Side-chain preferences of a nanobody modelled against Mlr0862

The surface covered by the nanobody was a largely helical face of Mlr0862, a protein from an unclassified Aureimonas. It presented leucine, isoleucine, phenylalanine and alanine side chains, interspersed with serines and charged residues.

The target sequence, possibly a single domain of the protein, was: MVKKGFETDATIDDQATSLAIEGLSFVASDTVLFNRFLRLTGLELENLRDAAGEPAFLAGVLDFIIGDETTLEEFAAHAGVRPQDVAAARRAFGTDYAESFS

The starting nanobody sequence was: QVQLQESGGGLVQAGGSLRLSCAASGNIDNALLMGWYRQAPGKERELVAGILYPRGSFYADSVKGRFTISRDNAKNTVYLQMNSLKPEDTAVYYCAVLLLNEDSGIPVEQYWGQGTQVTVSS

Co-folded model of the target and the binder:
């Protein structure tokens, strides 16, 4: 379970952020995978550090991982979590954006 | 090409402090992520603390308030100050740097240190 209590997004940010950063490290450990990440997100190396400052960057890393079943399973095994824990971490970021229509 | 050398590990009693150092040979000014990971016996490797440029520092819940990551640009070194150590902090600690490259074939490279043992006795 990614989130204890389920009711506060502030505490989720640390847990979801940590998992997303592990995701970045995992994706970056494989050149083929990282190049695919850049292609699918439209990011360029020149802009990558600026993009990392944006709120959506880490959510995008999780989206990339979740979007390919093999990648998701490999990352989850590597991180010692379940695939559904990765999805829950992504929803923690998306919950913030989804509630913006309020 | 970058090589990372950890130091500062050792045996310490619970409640004690240690400062880990990660000295980089080569230029890490273009790092996207600098961090410390740990792996305890029988457990998966976990991220402990990191600096994601330009977003800032982040910490695992288990160490927040006790550990501080920092960088000394003049010495090309990343530190992990570990206070109020607990037996559960016993692990091999690894430094890692994710460095952006100009090369068209390898846009980013991740470098790892060899690891330094931290043992916290009760």
């Amino acid at each position: 379970m990614v989130k204890k209590g389920f009711e506060t997004d502030a505490t989720i940010d640390d847990q979801a952020t940590s998992l997303a950063i592990e995701g970045l490290s995992f994706v970056a450990s494989d050149t083929v995978l990282f190049n695919r990440f850049l292609r699918l997100t439209g990011l360029e190396l020149e802009n990558l550090r600026d993009a990392a400052g944006e709120p959506a960057f880490l959510a995008g890393v999780l989206d990339f991982i979740i979007g390919d079943e093999t990648t998701l399973e490999e990352f989850a095994a590597h991180a010692g979590v379940r695939p559904q824990d990765v999805a829950a971490a992504r929803r923690a970021f998306g919950t913030d954006y989804a509630e913006s229509f309020s | 090409q970058v090589q990372l050398q950890e130091s500062g590990g050792g045996l310490v009693q619970a409640g004690g402090s240690l400062r880990l150092s990660c000295a980089a040979s080569g230029n890490i000014d273009n790092a996207l992520l600098m961090g410390w990971y740990r792996q305890a016996p029988g457990k998966e490797r976990e991220l402990v603390a990191g600096i994601l440029y330009p977003r800032g520092s982040f910490y695992a819940d288990s160490v927040k308030g006790r550990f501080t990551i920092s960088r000394d640009n003049a010495k090309n070194t990343v530190y992990l100050q570990m206070n109020s150590l607990k037996p559960e902090d016993t692990a091999v600690y690894y430094c890692a740097v994710l460095l952006l490259n100009e090369d068209s074939g390898i846009p980013v490279e991740q470098y790892w240190g060899q690891g330094t043992q931290v043992t916290v006795s009760s």

Residues were numbered sequentially along each chain, not by an antibody scheme. All structures and all changes in binding came from computation, and none was checked by experiment. Each step altered the parent, meaning the best design up to that point, and was compared with it.

The first step placed leucine instead of Phe58 in the binder's CDR2, and was predicted to be very harmful. The phenylalanine had rested against target Ile21, whereas the variant could not be positioned reliably on the target. Leucine is also hydrophobic, so the site may have needed the flat shape of a ring.

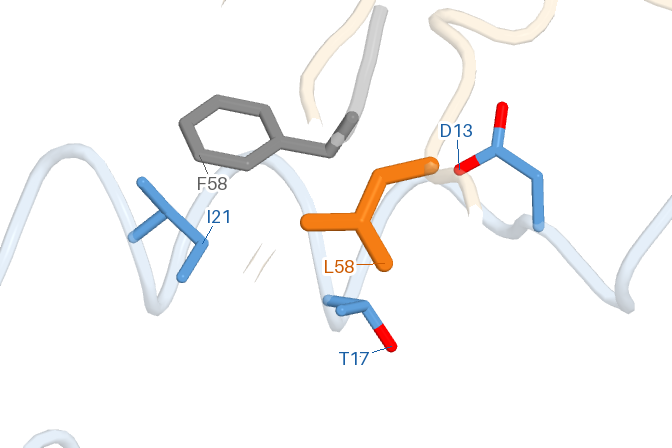
Leucine in place of Phe58 near target Asp13, Thr17 and Ile21, with the old side chain gray, the new one orange and target residues blue. Only one of the repeated predictions is pictured each time, with dashes for its possible hydrogen bonds; only those that persist from model to model count as bonds in the text.

Tyrosine in place of Ala31, in CDR1, was expected to make little difference. The alanine had only grazed target Arg49, and the tyrosine hydrogen-bonded to it through the backbone. Binder Gly105 and Ile106 gained contacts with target Asn35 and Thr31, while binder Gln110 lost its hydrogen bond to target Ser25. These shifts may have cancelled out, and the parent was retained.

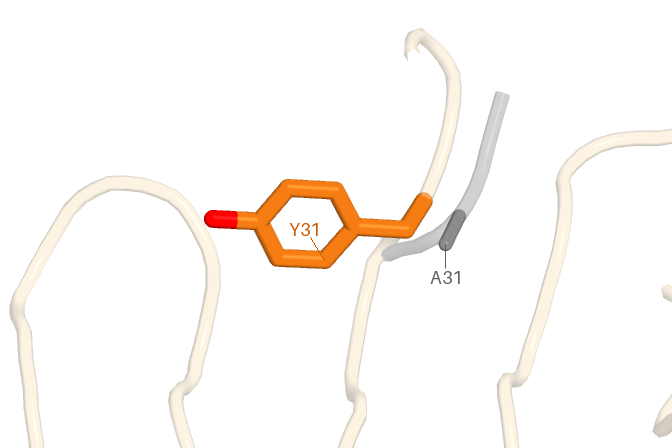
Tyrosine in place of Ala31, with no target residue near enough to be drawn.

In CDR3, tryptophan in place of Val108 was predicted to be harmless but no improvement. The valine had lain against target Ala28 and Phe34. Tryptophan kept both, reached Thr31 and Asn35, and hydrogen-bonded to the backbone of Ala28, but binder Pro107 lost contact with Phe34. The large ring may partly have taken over its neighbour's role, and it was not adopted.

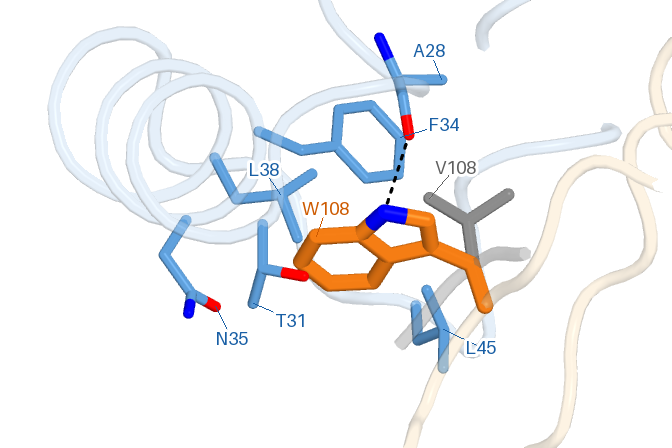
Tryptophan in place of Val108, with target Ala28, Thr31, Phe34 and Asn35.

Lysine in place of Arg55, in CDR2, was expected neither to help nor to hurt. The arginine's hydrogen bond to the backbone of target Glu54 gave way to a glancing contact with Ala52 and Gly53, and binder Phe58 additionally met target Thr17. That bond therefore seemed dispensable, although arginine stayed in the parent.

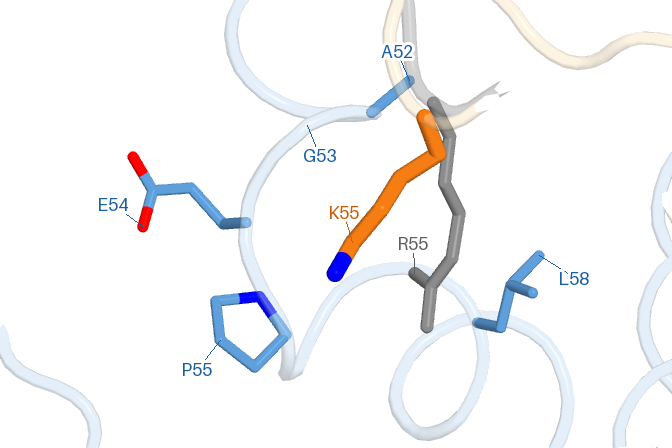
Lysine in place of Arg55, beside target Ala52, Gly53 and Glu54.

The next step combined isoleucine in place of Leu52, in CDR2, with threonine in place of Gln110, in CDR3. The pair was expected to hurt severely. Leu52 had nestled among target Ile21, Ala52 and Leu58, and Gln110 had hydrogen-bonded to target Ser25. No dependable model of the complex emerged, and the damage could not be assigned to either substitution.

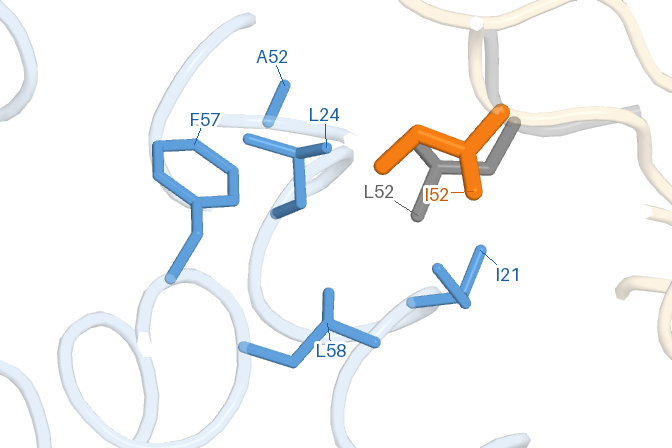
Isoleucine in place of Leu52, among target Ile21, Leu24, Ala52 and Leu58.

Phenylalanine in place of Tyr53, in CDR2, was predicted to be harmless, with no real gain. Both rings lay against target Arg49, which suggested that the tyrosine's hydroxyl contributed little. The parent was left as it stood.

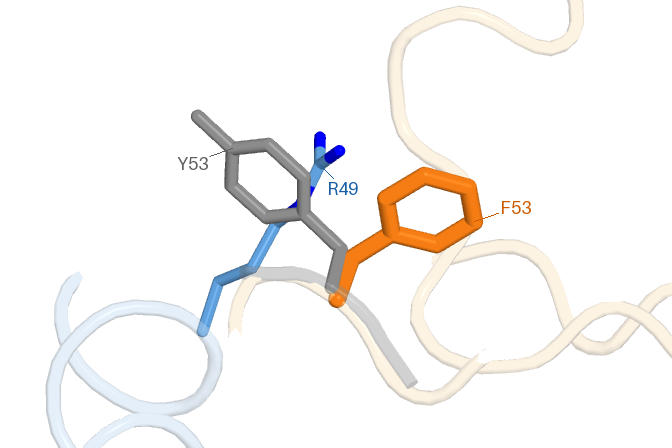
Phenylalanine in place of Tyr53, next to target Arg49.

With lysine in place of Leu32, in CDR1, the prediction was of great harm. The leucine had sat against target Leu24, Leu48 and Arg49, and the variant had no convincing binding orientation. A positive charge was probably ill suited to a site formed by two leucines and an arginine.

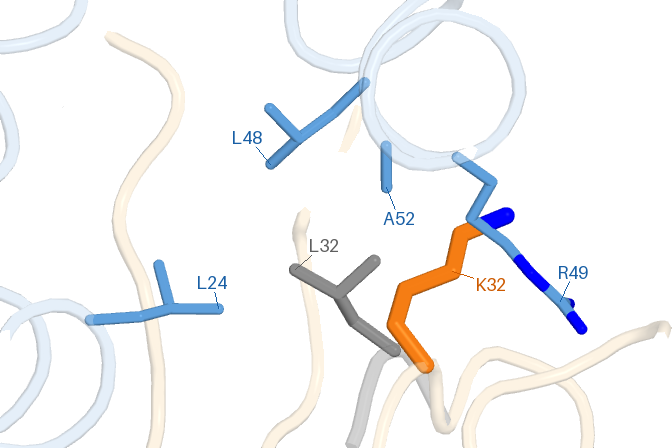
Lysine in place of Leu32, overlaid on the parent's pose, with target Leu24, Leu48 and Arg49.

Two CDR3 substitutions followed, isoleucine in place of Leu100 and arginine in place of Ile106, and together they were expected to help. Ile100 kept the leucine's contacts with target Leu48 and Arg49 and added Leu45, while position 106 only skimmed target Thr31 both before and after. Binder Asp61 also came against target Gln15. Fuller hydrophobic packing at position 100 was a plausible explanation, but neither substitution was tested alone. Both passed into the new parent.

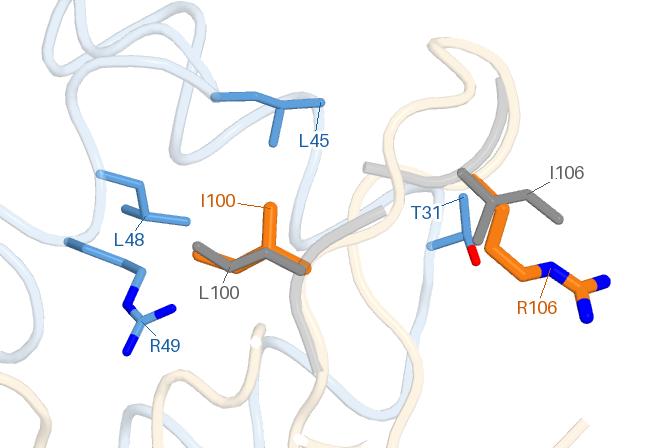
Isoleucine in place of Leu100 and arginine in place of Ile106, with target Thr31, Leu45, Leu48 and Arg49.

Histidine in place of Phe58 was predicted to be helpful. Where phenylalanine had leaned on target Ile21 alone, histidine also contacted Asp14, Thr17 and Ser18. It formed hydrogen bonds to the Ser18 side chain and to the backbone of Asp14 and Ser18. Unlike the leucine tried earlier, it preserved a flat ring, and its nitrogens appeared to suit this polar stretch of helix. This variant became the parent.

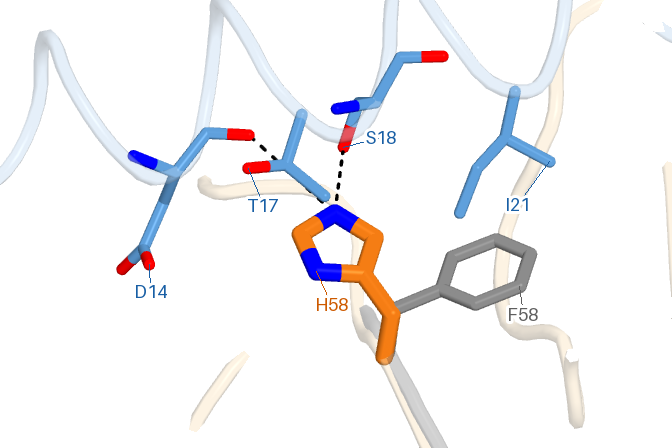
Histidine in place of Phe58, with target Asp14, Thr17, Ser18 and Ile21.

Isoleucine in place of Leu52 and threonine in place of Gln110 were then applied to this parent, and were predicted to be very harmful. Position 52 exchanged its contact with target Leu58 for one with Ala52. Gln110 had hydrogen-bonded to both the side chain and the backbone of target Ser25, but threonine made no lasting contact, probably because it was too short. Either change could have been responsible, and the pair was discarded.

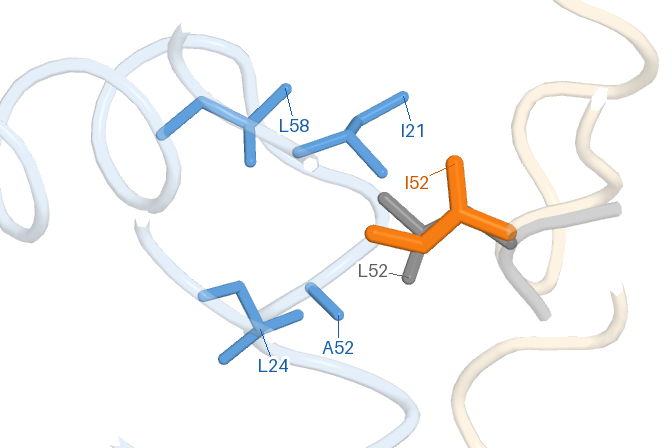
Isoleucine in place of Leu52, with target Ile21, Leu24, Ala52 and Leu58.

Aspartate in place of Leu33, in CDR1, was expected to hurt badly. The leucine's close contact with target Ile21 dwindled to a marginal one. Binder Pro107 also came away from target Asn35 and Leu38, although Arg106 gained a hydrogen bond to the backbone of target Ser29. A short, charged side chain was presumably a poor partner for the nonpolar Ile21.

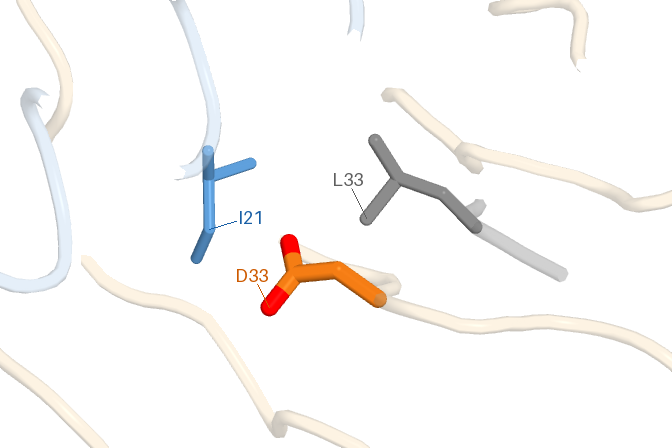
Aspartate in place of Leu33, facing target Ile21.

Methionine in place of Leu52 was predicted to be harmful. It retained the contact with target Leu58 and added Ala52 and Phe57, while binder Leu32 also reached Ala52. The broader contacts did not explain the result, though confining a more flexible side chain may have carried a cost. Leucine was kept.

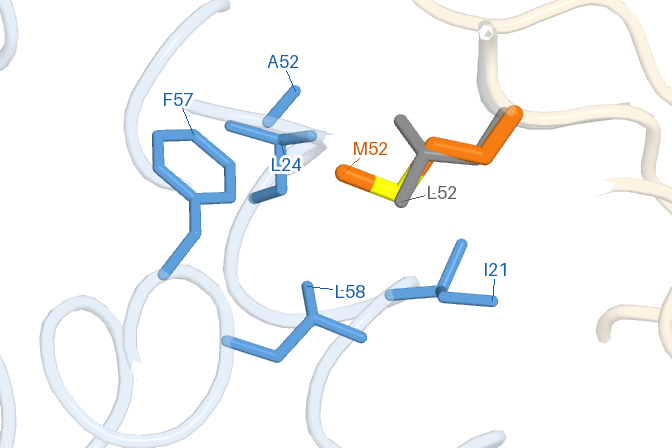
Methionine in place of Leu52, with target Ala52, Phe57 and Leu58.

Alanine in place of Ile100 was expected to hurt considerably. The isoleucine had spanned target Leu45, Leu48 and Arg49, but alanine only brushed the latter two. Since both leucine and isoleucine had served here, the position seemed to require aliphatic bulk.

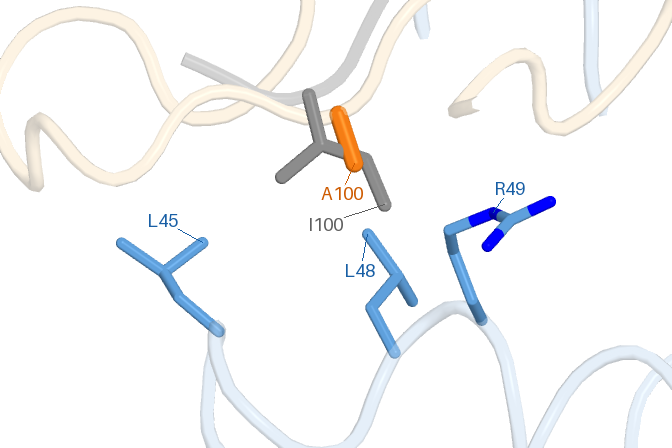
Alanine in place of Ile100, with target Leu45, Leu48 and Arg49.

Tyrosine in place of Ala31, introduced into the current parent, was predicted to be helpful. As before, a faint contact with target Arg49 became a hydrogen bond from the binder's backbone, but this time no loss of the Gln110 bond to target Ser25 accompanied it. That might account for the different outcome, although the role of the ring itself remained unclear. The tyrosine was carried forward.

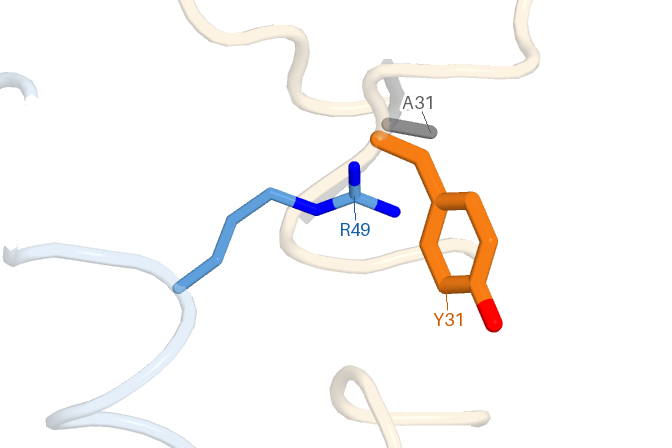
Tyrosine in place of Ala31, near target Arg49.

For isoleucine in place of Leu33, the predicted harm was large. The side chain contacted target Leu24 instead of Ile21. Elsewhere, binder His58 lost its bond to the backbone of target Ser18, and binder Leu98 and Pro107 parted from target Leu24 and Leu38, respectively. Both isoleucine and aspartate had thus given up close contact with Ile21, suggesting that leucine's shape mattered as well as its hydrophobicity.

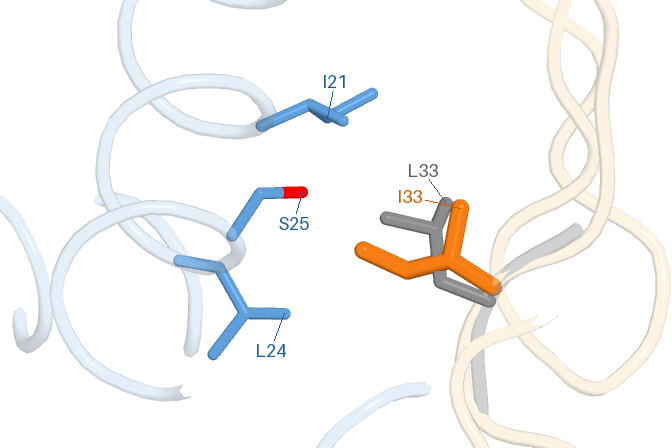
Isoleucine in place of Leu33, with target Ile21, Leu24 and Ser25.

Glutamate in place of Asn101, in CDR3, was expected to hurt. The asparagine had scarcely reached target Leu45, and glutamate made no persistent contact. Binder His58 lost its bond to the side chain of target Ser18, and Pro107 separated from target Asn35 and Leu38. The effect may have been indirect, through the conformation of the loop, and the substitution was dropped.

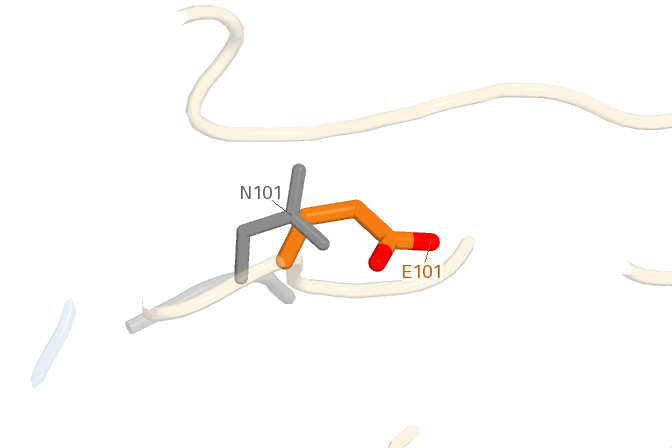
Glutamate in place of Asn101, with no target residue close enough to be shown.

The best design overall carried Tyr31, His58, Ile100 and Arg106. It was predicted to bind far better than the starting nanobody, and its interface was modelled with confidence.

Its sequence was: QVQLQESGGGLVQAGGSLRLSCAASGNIDNYLLMGWYRQAPGKERELVAGILYPRGSHYADSVKGRFTISRDNAKNTVYLQMNSLKPEDTAVYYCAVLLINEDSGRPVEQYWGQGTQVTVSS

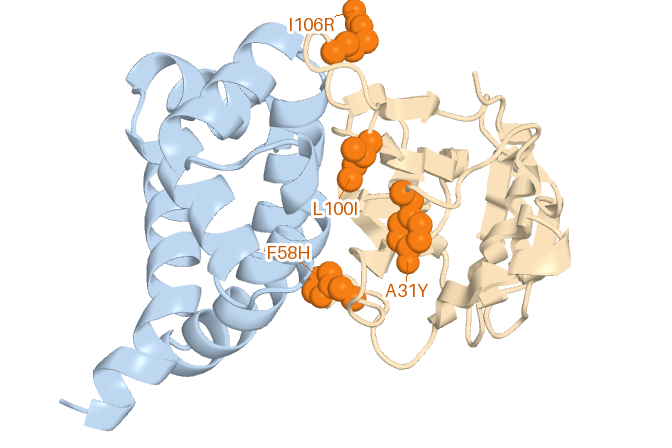
The whole final complex, with the target pale blue, the binder pale orange and the side chains that differ from the start as orange spheres.

Taken together, the predictions favored well-fitted aliphatic side chains on the target's hydrophobic patches. These were the binder's Leu32 against target Leu24 and Leu48, Leu33 against Ile21, Leu52 against Ala52 and Leu58, and a bulky residue such as Ile100 against Leu45, Leu48 and Arg49. Around them, the models favored a hydrogen-bonding ring, His58, at target Ser18, and Tyr31 beside target Arg49, though the latter's benefit depended on the parent. The long polar Gln110 at target Ser25 appeared worth keeping, but was never changed alone. Binder positions 53, 55 and 108 tolerated the alternatives tried. The predictions argued against charge at binder positions 32 and 33, glutamate at 101, alanine at 100 and leucine at 58, and against assuming that another hydrophobic residue could stand in for leucine at 33 or 52.